Mutating a minibinder against a DUF2258 domain-containing protein from Thermoprotei

Target sequence: MAKARLRKVIGGYVTVTLPPENAIELIEKLRERLGRGGEDVEDALRIIRNFDTFYEFMRKKFKEFLYPKKSVSDMIKGNVIVDKVKLIKNGEKLVTIVFDRSVEDRVVEETIRDMGLDLVVEE

Starting minibinder, 86 residues: SYLRNVFVASRRALIEKGASSSSIRKLERESNRLMAKIDRLEREKAREGSERVERALGEAQAANFAHMFDVAQENGVDFLAIVLAN

Structure prediction before any mutation:
């Protein structure tokens, strides 16, 4: 059973670290459940689906995070779900999703449980 | 710079693939706009170095990279190969 590691970080952001295929499903389910998500979701999914390409960009530019595109309209409407993503390659591929500050930890936790993943809440 | 090297290689690959003039202009127009924005943000970072500026810089760099990826995909260019070579 795949693990999903959830943290609340400084600034009130919820983060989840999990395999790329589970990250895609989590983002898709949250878009459906919250009735939100625009270019930030489409761009985040593109990054994760093209993991190797965007991982090389991250490495070459010494970036910790990749920022999905966010339209002005989506920001004004409160439509953003994904703030930024991190791609990790340490013998296995993992994705850290940093959710927008408006995304509640309880909704993310419930979605992870409904996916049948092993939820690990960290400090 | 890395993004400029990838841009040059992407443009060359498009030409070799026989991409239309409009595809090449699409690459150039947006990437040149984003590279100019990146240049401005890098100067602002040197003066100020705030979290706001760092985020804006990262967003512009990622947008340029993603734009080059999109144009390559549209034209059957192997973008990963370009990235690994640079």
């Amino acid at each position: 059973m795949a693990k999903a590691r959830l943290r609340k970080v400084i600034g009130g952001y919820v983060t989840v670290t999990l395999p790329p295929e589970n990250a895609i499903e989590l983002i898709e389910k949250l878009r459906e459940r919250l009735g939100r998500g625009g270019e930030d979701v489409e761009d985040a999914l593109r990054i994760i689906r093209n993991f190797d390409t965007f991982y090389e960009f991250m490495r070459k530019k010494f970036k910790e995070f990749l920022y999905p595109k966010k339209s002005v309209s989506d920001m004004i409407k409160g439509n953003v779900i994904v703030d930024k993503v991190k791609l990790i390659k340490n013998g296995e591929k993992l994705v850290t999703i940093v959710f927008d500050r408006s995304v509640e930890d309880r909704v993310v936790e419930e979605t992870i449980r409904d996916m049948g993943l092993d939820l690990v809440v960290e400090e | 710079s890395y993004l400029r090297n990838v841009f040059v290689a992407s443009r060359r690959a498009l030409i070799e693939k026989g991409a239309s003039s409009s595809s090449i202009r699409k690459l150039e127009r947006e990437s040149n706009r984003l590279m100019a924005k990146i240049d401005r943000l890098e100067r602002e970072k040197a003066r100020e170095g705030s979290e706001r500026v760092e985020r804006a810089l990262g967003e512009a760099q990622a947008a340029n990279f993603a734009h080059m990826f999109d144009v390559a995909q549209e034209n059957g260019v192997d973008f990963l190969a370009i990235v690994l070579a640079n």

The target site is largely helical, with Phe54 and Phe57 among the charged Arg46, Asp52, Glu56, Lys60 and Lys61, and with Lys63 and Tyr67 in loop positions. The binder meets it with helices 1, 3 and 4. None of these binders has been made or assayed, so structures and outcomes alike are computed. Each mutant is compared with the reference, the best design so far, and a mutation is carried forward only if it improves on that design.

1. Phe65His changes a helix 3 residue that rests on the target's Thr53, Phe54 and Phe57. This mutant is predicted to bind the target far more loosely. It cannot be placed on the target with confidence, so its contacts are unknown; a polar ring may be unwelcome against this aromatic surface.

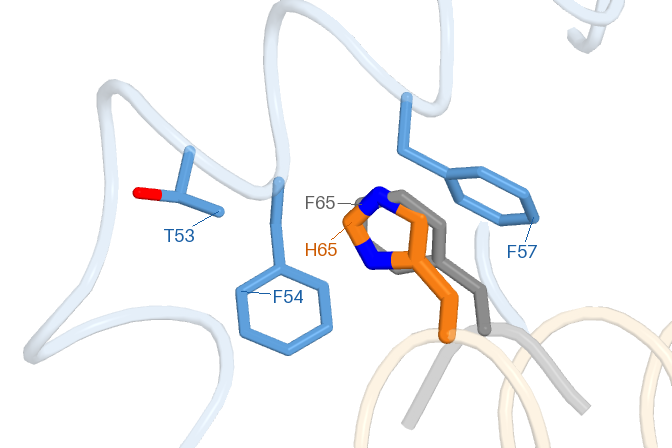
Phe65His with target Thr53, Phe54 and Phe57, showing the old side chain in gray, the new in orange and target residues in blue. Here and below, any dashes link polar atoms that lie close in one sampled model; the discussion ignores those that don't recur across predictions.

2. Leu80Glu, in helix 4, replaces a leucine lying against target Asp52 and Thr53. The computed outcome is a greatly destabilized complex. The glutamate sits near Asp52, suggesting repulsion between the acids, and binder Phe69 loses contact with Thr53.

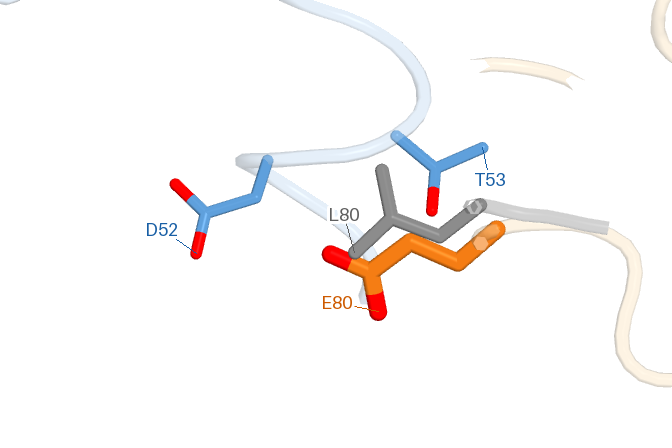
Leu80Glu with target Asp52 and Thr53.

3. Arg55Asn removes a helix 3 arginine that touches target Tyr67 and forms a salt bridge with Asp83, near the target's Lys70 and Lys84. By the model's reckoning, the mutant binds about as well as the reference. The asparagine makes no stable contact. Binder Ala62 gains target Phe57, while binder Tyr2, Glu59 and Phe69 lose Lys61, Tyr67 and Thr53, respectively. Relief from repulsion by Lys70 and Lys84 may offset the losses.

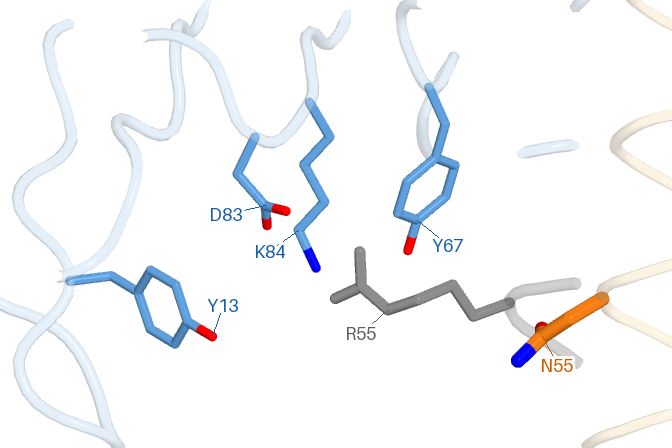
Arg55Asn with target Tyr13, Tyr67, Asp83 and Lys84.

4. Leu80Arg puts a positive charge where leucine meets target Asp52 and Thr53. The change is predicted to hurt binding badly. Arginine forms a salt bridge with Asp52 and binder Tyr2 gains target Phe57, but both residue 80 and binder Phe69 lose Thr53. The lost packing may outweigh the charge pair here.

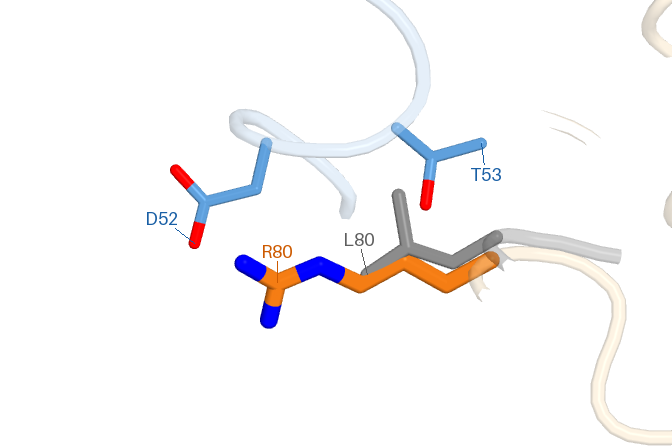
Leu80Arg with target Asp52 and Thr53.

5. Leu3Phe enlarges a helix 1 residue touching target Phe57. Put simply, the binder is expected to stick less tightly. The new ring still touches Phe57, so the contacts do not explain the decline.

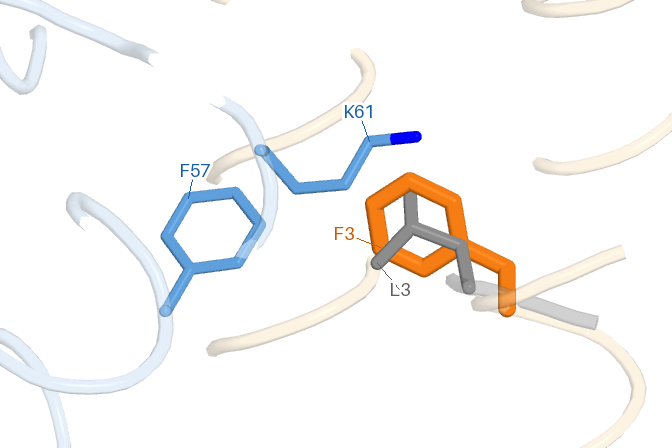
Leu3Phe with target Phe57 and Lys61.

6. Phe65Gly deletes the helix 3 side chain covering target Thr53, Phe54 and Phe57. This mutant is modelled as binding much like the reference. Glycine only grazes the phenylalanines, and binder Val83 loses its backbone hydrogen bond to target Lys60. However, binder Tyr2 and Met68 now lean on Phe57, with Tyr2 also hydrogen-bonding to its backbone. Neighbours can perhaps compensate for a vacancy more easily than for a polar histidine.

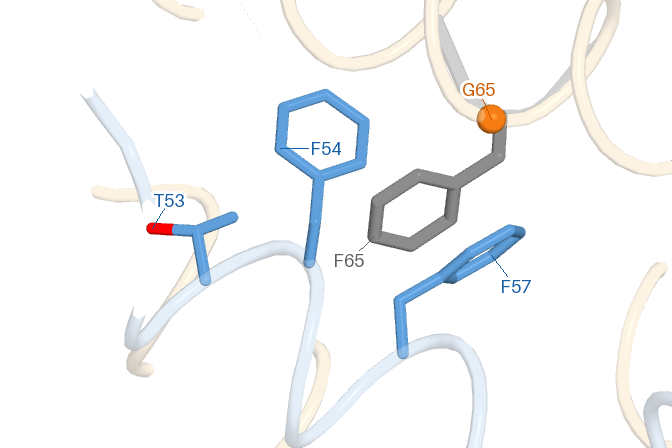
Phe65Gly with target Thr53, Phe54 and Phe57.

7. Tyr2Arg replaces a helix 1 ring lying along target Lys60 and Lys61. The predicted result is a far less stable complex. The arginine loses that packing and probably repels the nearby Lys60, while binder Leu3 comes away from target Phe57.

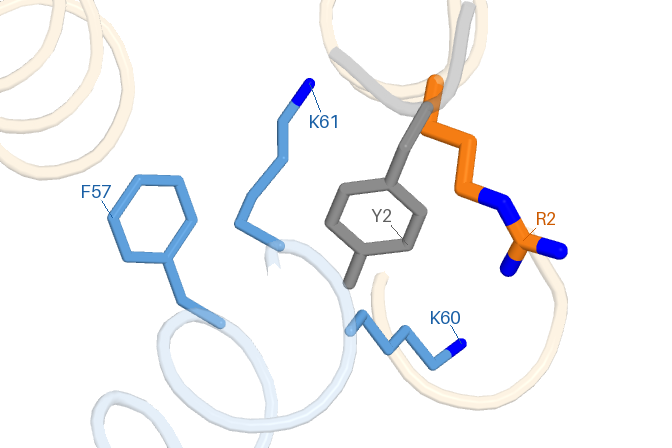
Tyr2Arg with target Phe57, Lys60 and Lys61.

8. Leu80Ile reshapes the helix 4 side chain beside target Asp52 and Thr53. The model rates this mutant a weaker binder than the reference. Its contacts are the same and give no explanation, though branching next to the backbone generally suits helices less well.

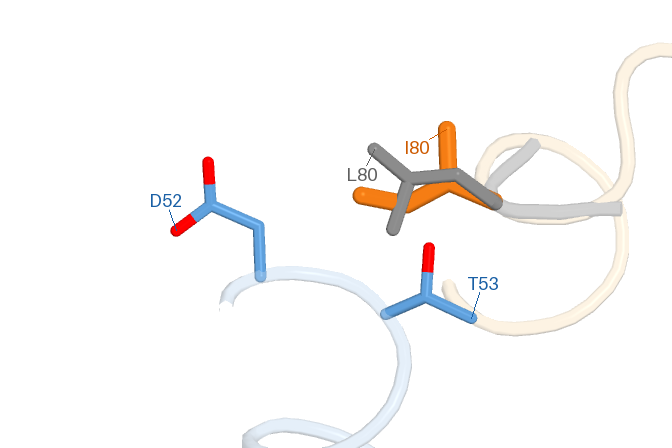
Leu80Ile with target Asp52 and Thr53.

9. Asp70Gln neutralizes the helix 3 acid that forms a salt bridge with target Arg46. The change hurts predicted binding. Glutamine hardly reaches Arg46, which suggests that the charge pair is useful.

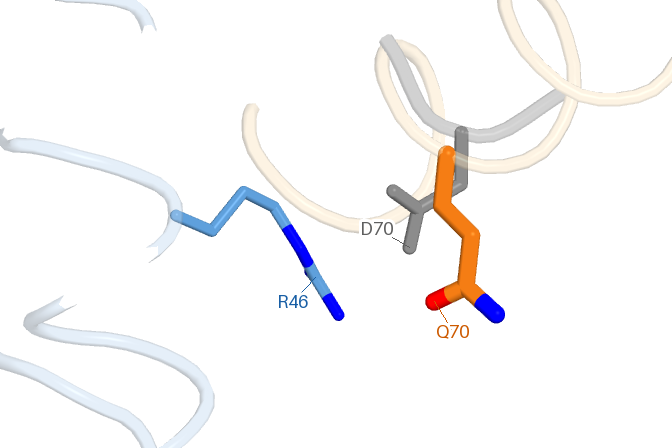
Asp70Gln with target Arg46.

10. Leu84Val shortens a helix 4 residue resting on target Glu56. In short, the binder is expected to stick about as before. Valine keeps that contact and adds a backbone hydrogen bond to target Lys60, so the smaller side chain seems sufficient.

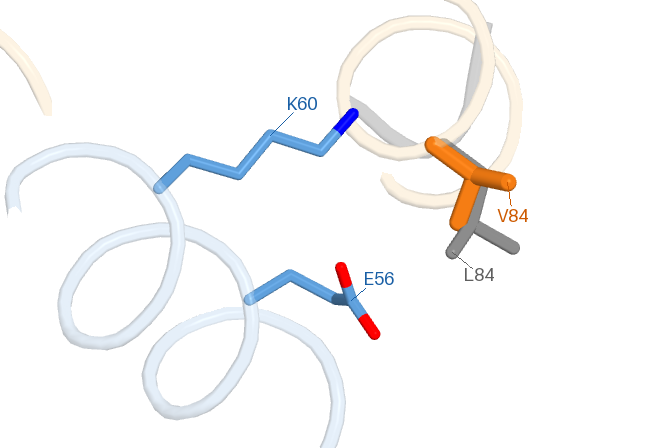
Leu84Val with target Glu56 and Lys60.

11. Phe69Val removes a helix 3 ring spanning target Arg46, Asn50, Thr53 and Phe54. The mutant is predicted to bind much more loosely. Valine reaches only Phe54, and a new hydrogen bond from binder Gln73 to Asn50 apparently cannot replace the ring's broad coverage.

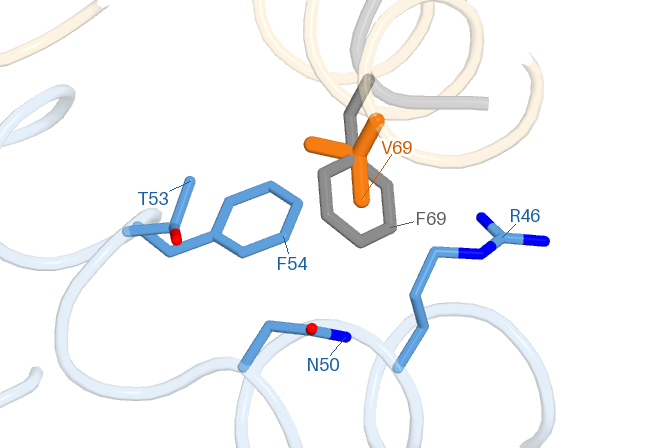
Phe69Val with target Arg46, Asn50, Thr53 and Phe54.

12. Asp70Trp exchanges the acid paired with target Arg46 for a bulky aromatic. In the model, this strongly destabilizes the complex. Tryptophan lies against Arg46, while binder Phe69 no longer does. Losing that contact as well as the salt bridge may be why it fares worse than glutamine.

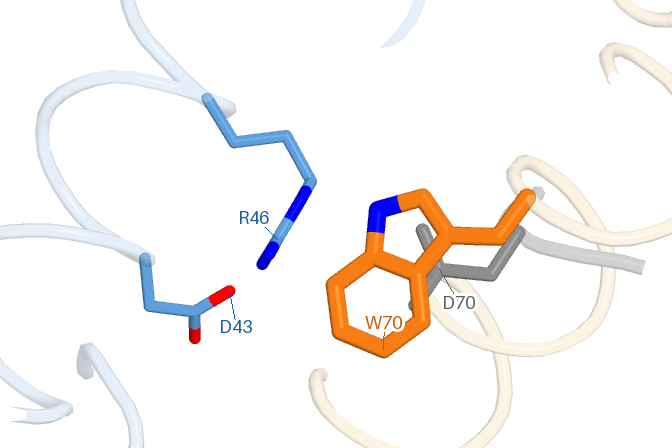
Asp70Trp with target Asp43 and Arg46.

13. Tyr2Gln puts a neutral amide where the helix 1 tyrosine meets target Lys60 and Lys61. By the model's estimate, this is a weaker binder than the reference. Glutamine only brushes the lysines. Lost packing without added repulsion would account for a milder penalty than arginine's.

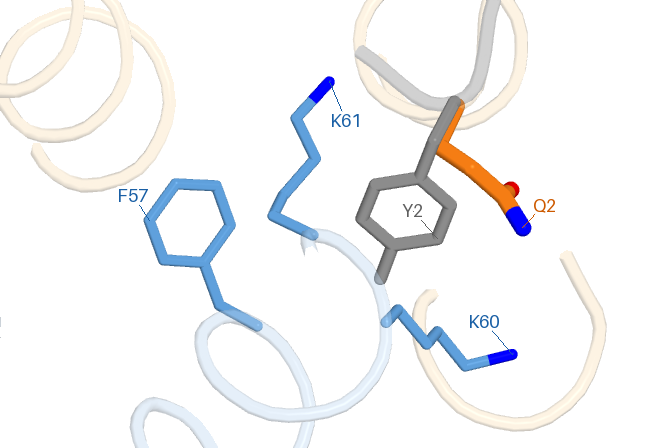
Tyr2Gln with target Phe57, Lys60 and Lys61.

14. Gln61Glu gives a negative charge to a helix 3 residue that hydrogen-bonds to target Lys63. The change is predicted to help binding, and this mutant becomes the reference. Glutamate lies against Lys63 and forms salt bridges with both it and target Lys61. Since the shape is nearly unchanged, complementary charge is the likely cause.

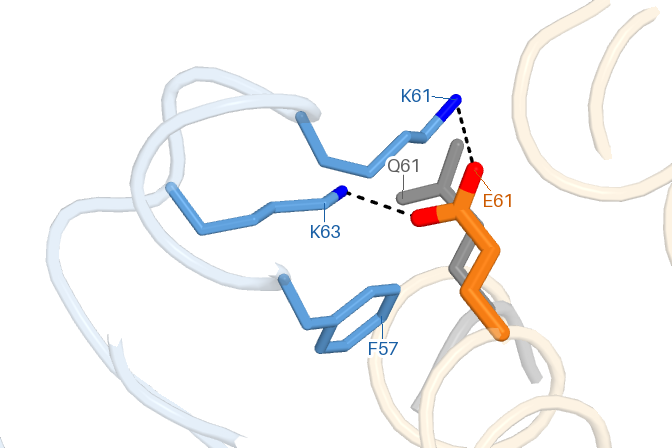
Gln61Glu with target Phe57, Lys61 and Lys63.

15. Asp78Asn alters a binder loop residue with no lasting target contact. Simply put, the modelled binder holds on about as before. Asparagine makes no stable contact either, so this charge probably matters little to the interface.

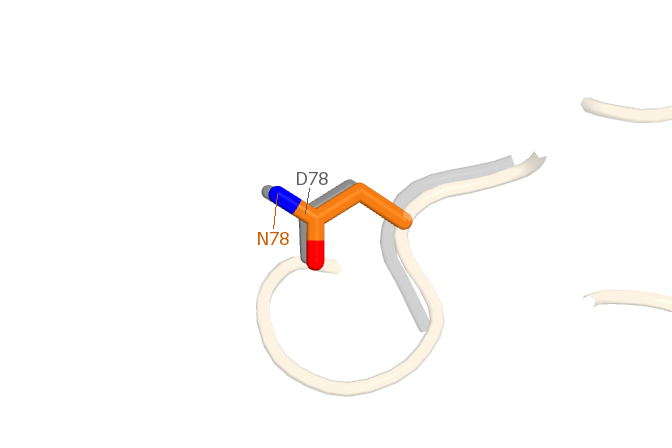
Asp78Asn, with no target residue near enough to draw.

16. Asn86Ala trims the binder's last residue, in a loop that skims target Lys60. The mutant is expected to bind much as the reference does. Alanine remains just as peripheral, and a new contact between binder Tyr2 and target Phe57 brings no evident benefit.

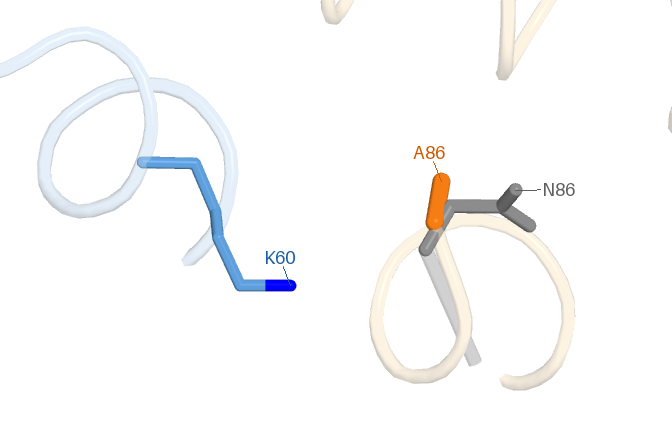
Asn86Ala with target Lys60.

17. Gly58Asp adds a side chain where helix 3 scarcely reaches target Lys63 and Tyr67. The computed outcome is a more stable complex, and the mutation joins Gln61Glu in the reference. Aspartate forms a salt bridge with Lys63 and rests on Tyr67, while binder Arg55 is no longer close to target Lys84. Another acid probably suits this lysine-rich region.

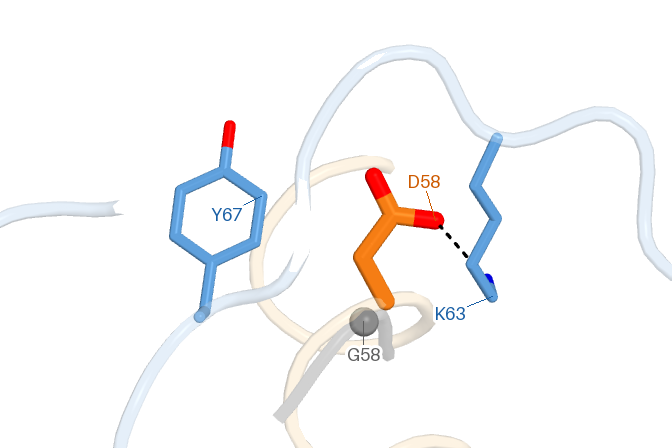
Gly58Asp with target Lys63 and Tyr67.

18. Ala62Leu enlarges a helix 3 residue in marginal contact with target Phe57 and Tyr67. The model judges this mutant a stronger binder, making it the new reference. Leucine nestles against target Phe54, Phe57, Leu66 and Tyr67, and binder Ala66 regains a contact with Phe54. The larger side chain appears to fill a hydrophobic space that alanine leaves open.

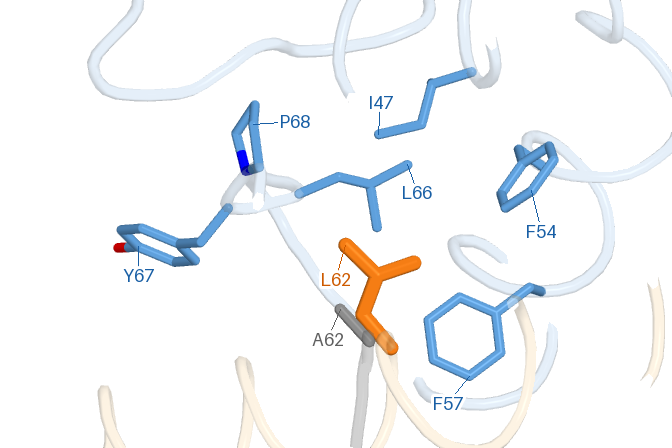
Ala62Leu with target Ile47, Phe54, Phe57, Leu66, Tyr67 and Pro68.

19. Leu80Lys replaces the helix 4 leucine against target Asp52 and Thr53. The change is roughly neutral for predicted binding, so leucine stays. Lysine forms a salt bridge with Asp52 but gives up Thr53, and binder Val83 loses its backbone hydrogen bond to target Lys60. Arginine makes a similar trade at far greater cost, which the contacts do not fully explain; side-chain shape or the changed reference may matter.

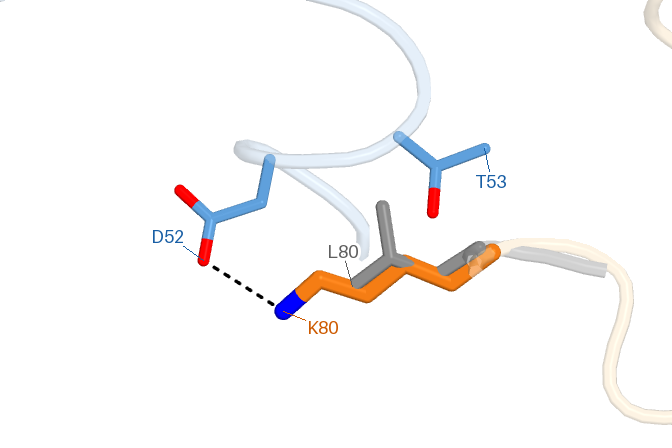
Leu80Lys with target Asp52 and Thr53.

The best design combines Gly58Asp/Gln61Glu/Ala62Leu. It is predicted to bind far better than the starting design, with a confidently modelled interface.

Final sequence: SYLRNVFVASRRALIEKGASSSSIRKLERESNRLMAKIDRLEREKAREGSERVERALDEAELANFAHMFDVAQENGVDFLAIVLAN

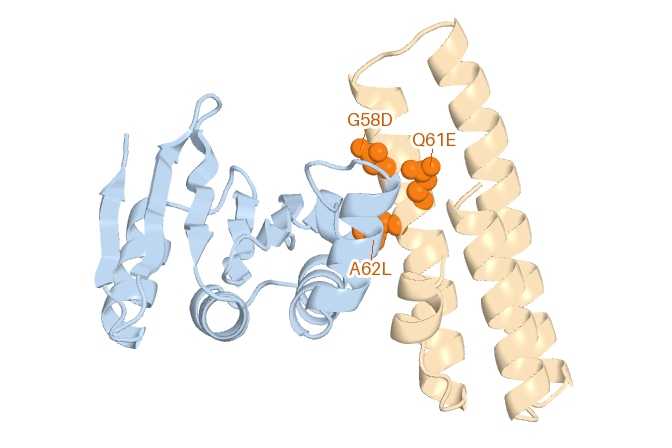
The final complex, with the target in pale blue, the binder in pale orange and the Gly58Asp/Gln61Glu/Ala62Leu side chains as orange spheres.

The predictions favor a binder whose helix 3 combines hydrophobic packing with well-placed acids. Leu62 fills the space by target Phe54, Phe57, Leu66 and Tyr67, and the broad ring of binder Phe69 covers target Arg46, Asn50 and Phe54. Acids at binder positions 58 and 61 pair with target Lys63, the latter also with Lys61, while binder Asp70 pairs with Arg46. On the other helices, the models favor keeping Tyr2 along the target's Lys60 and Lys61, Leu3 on its Phe57, and Leu80 on its Asp52 and Thr53, although lysine at 80 is tolerated in the final design.

The predictions argue against arginine or glutamine at binder position 2, phenylalanine at 3, histidine at 65, valine at 69, losing the acid at 70, and glutamate, arginine or isoleucine at 80. Positions 55, 78, 84 and 86 accept the substitutions tried, as 65 accepts glycine, without predicted gain.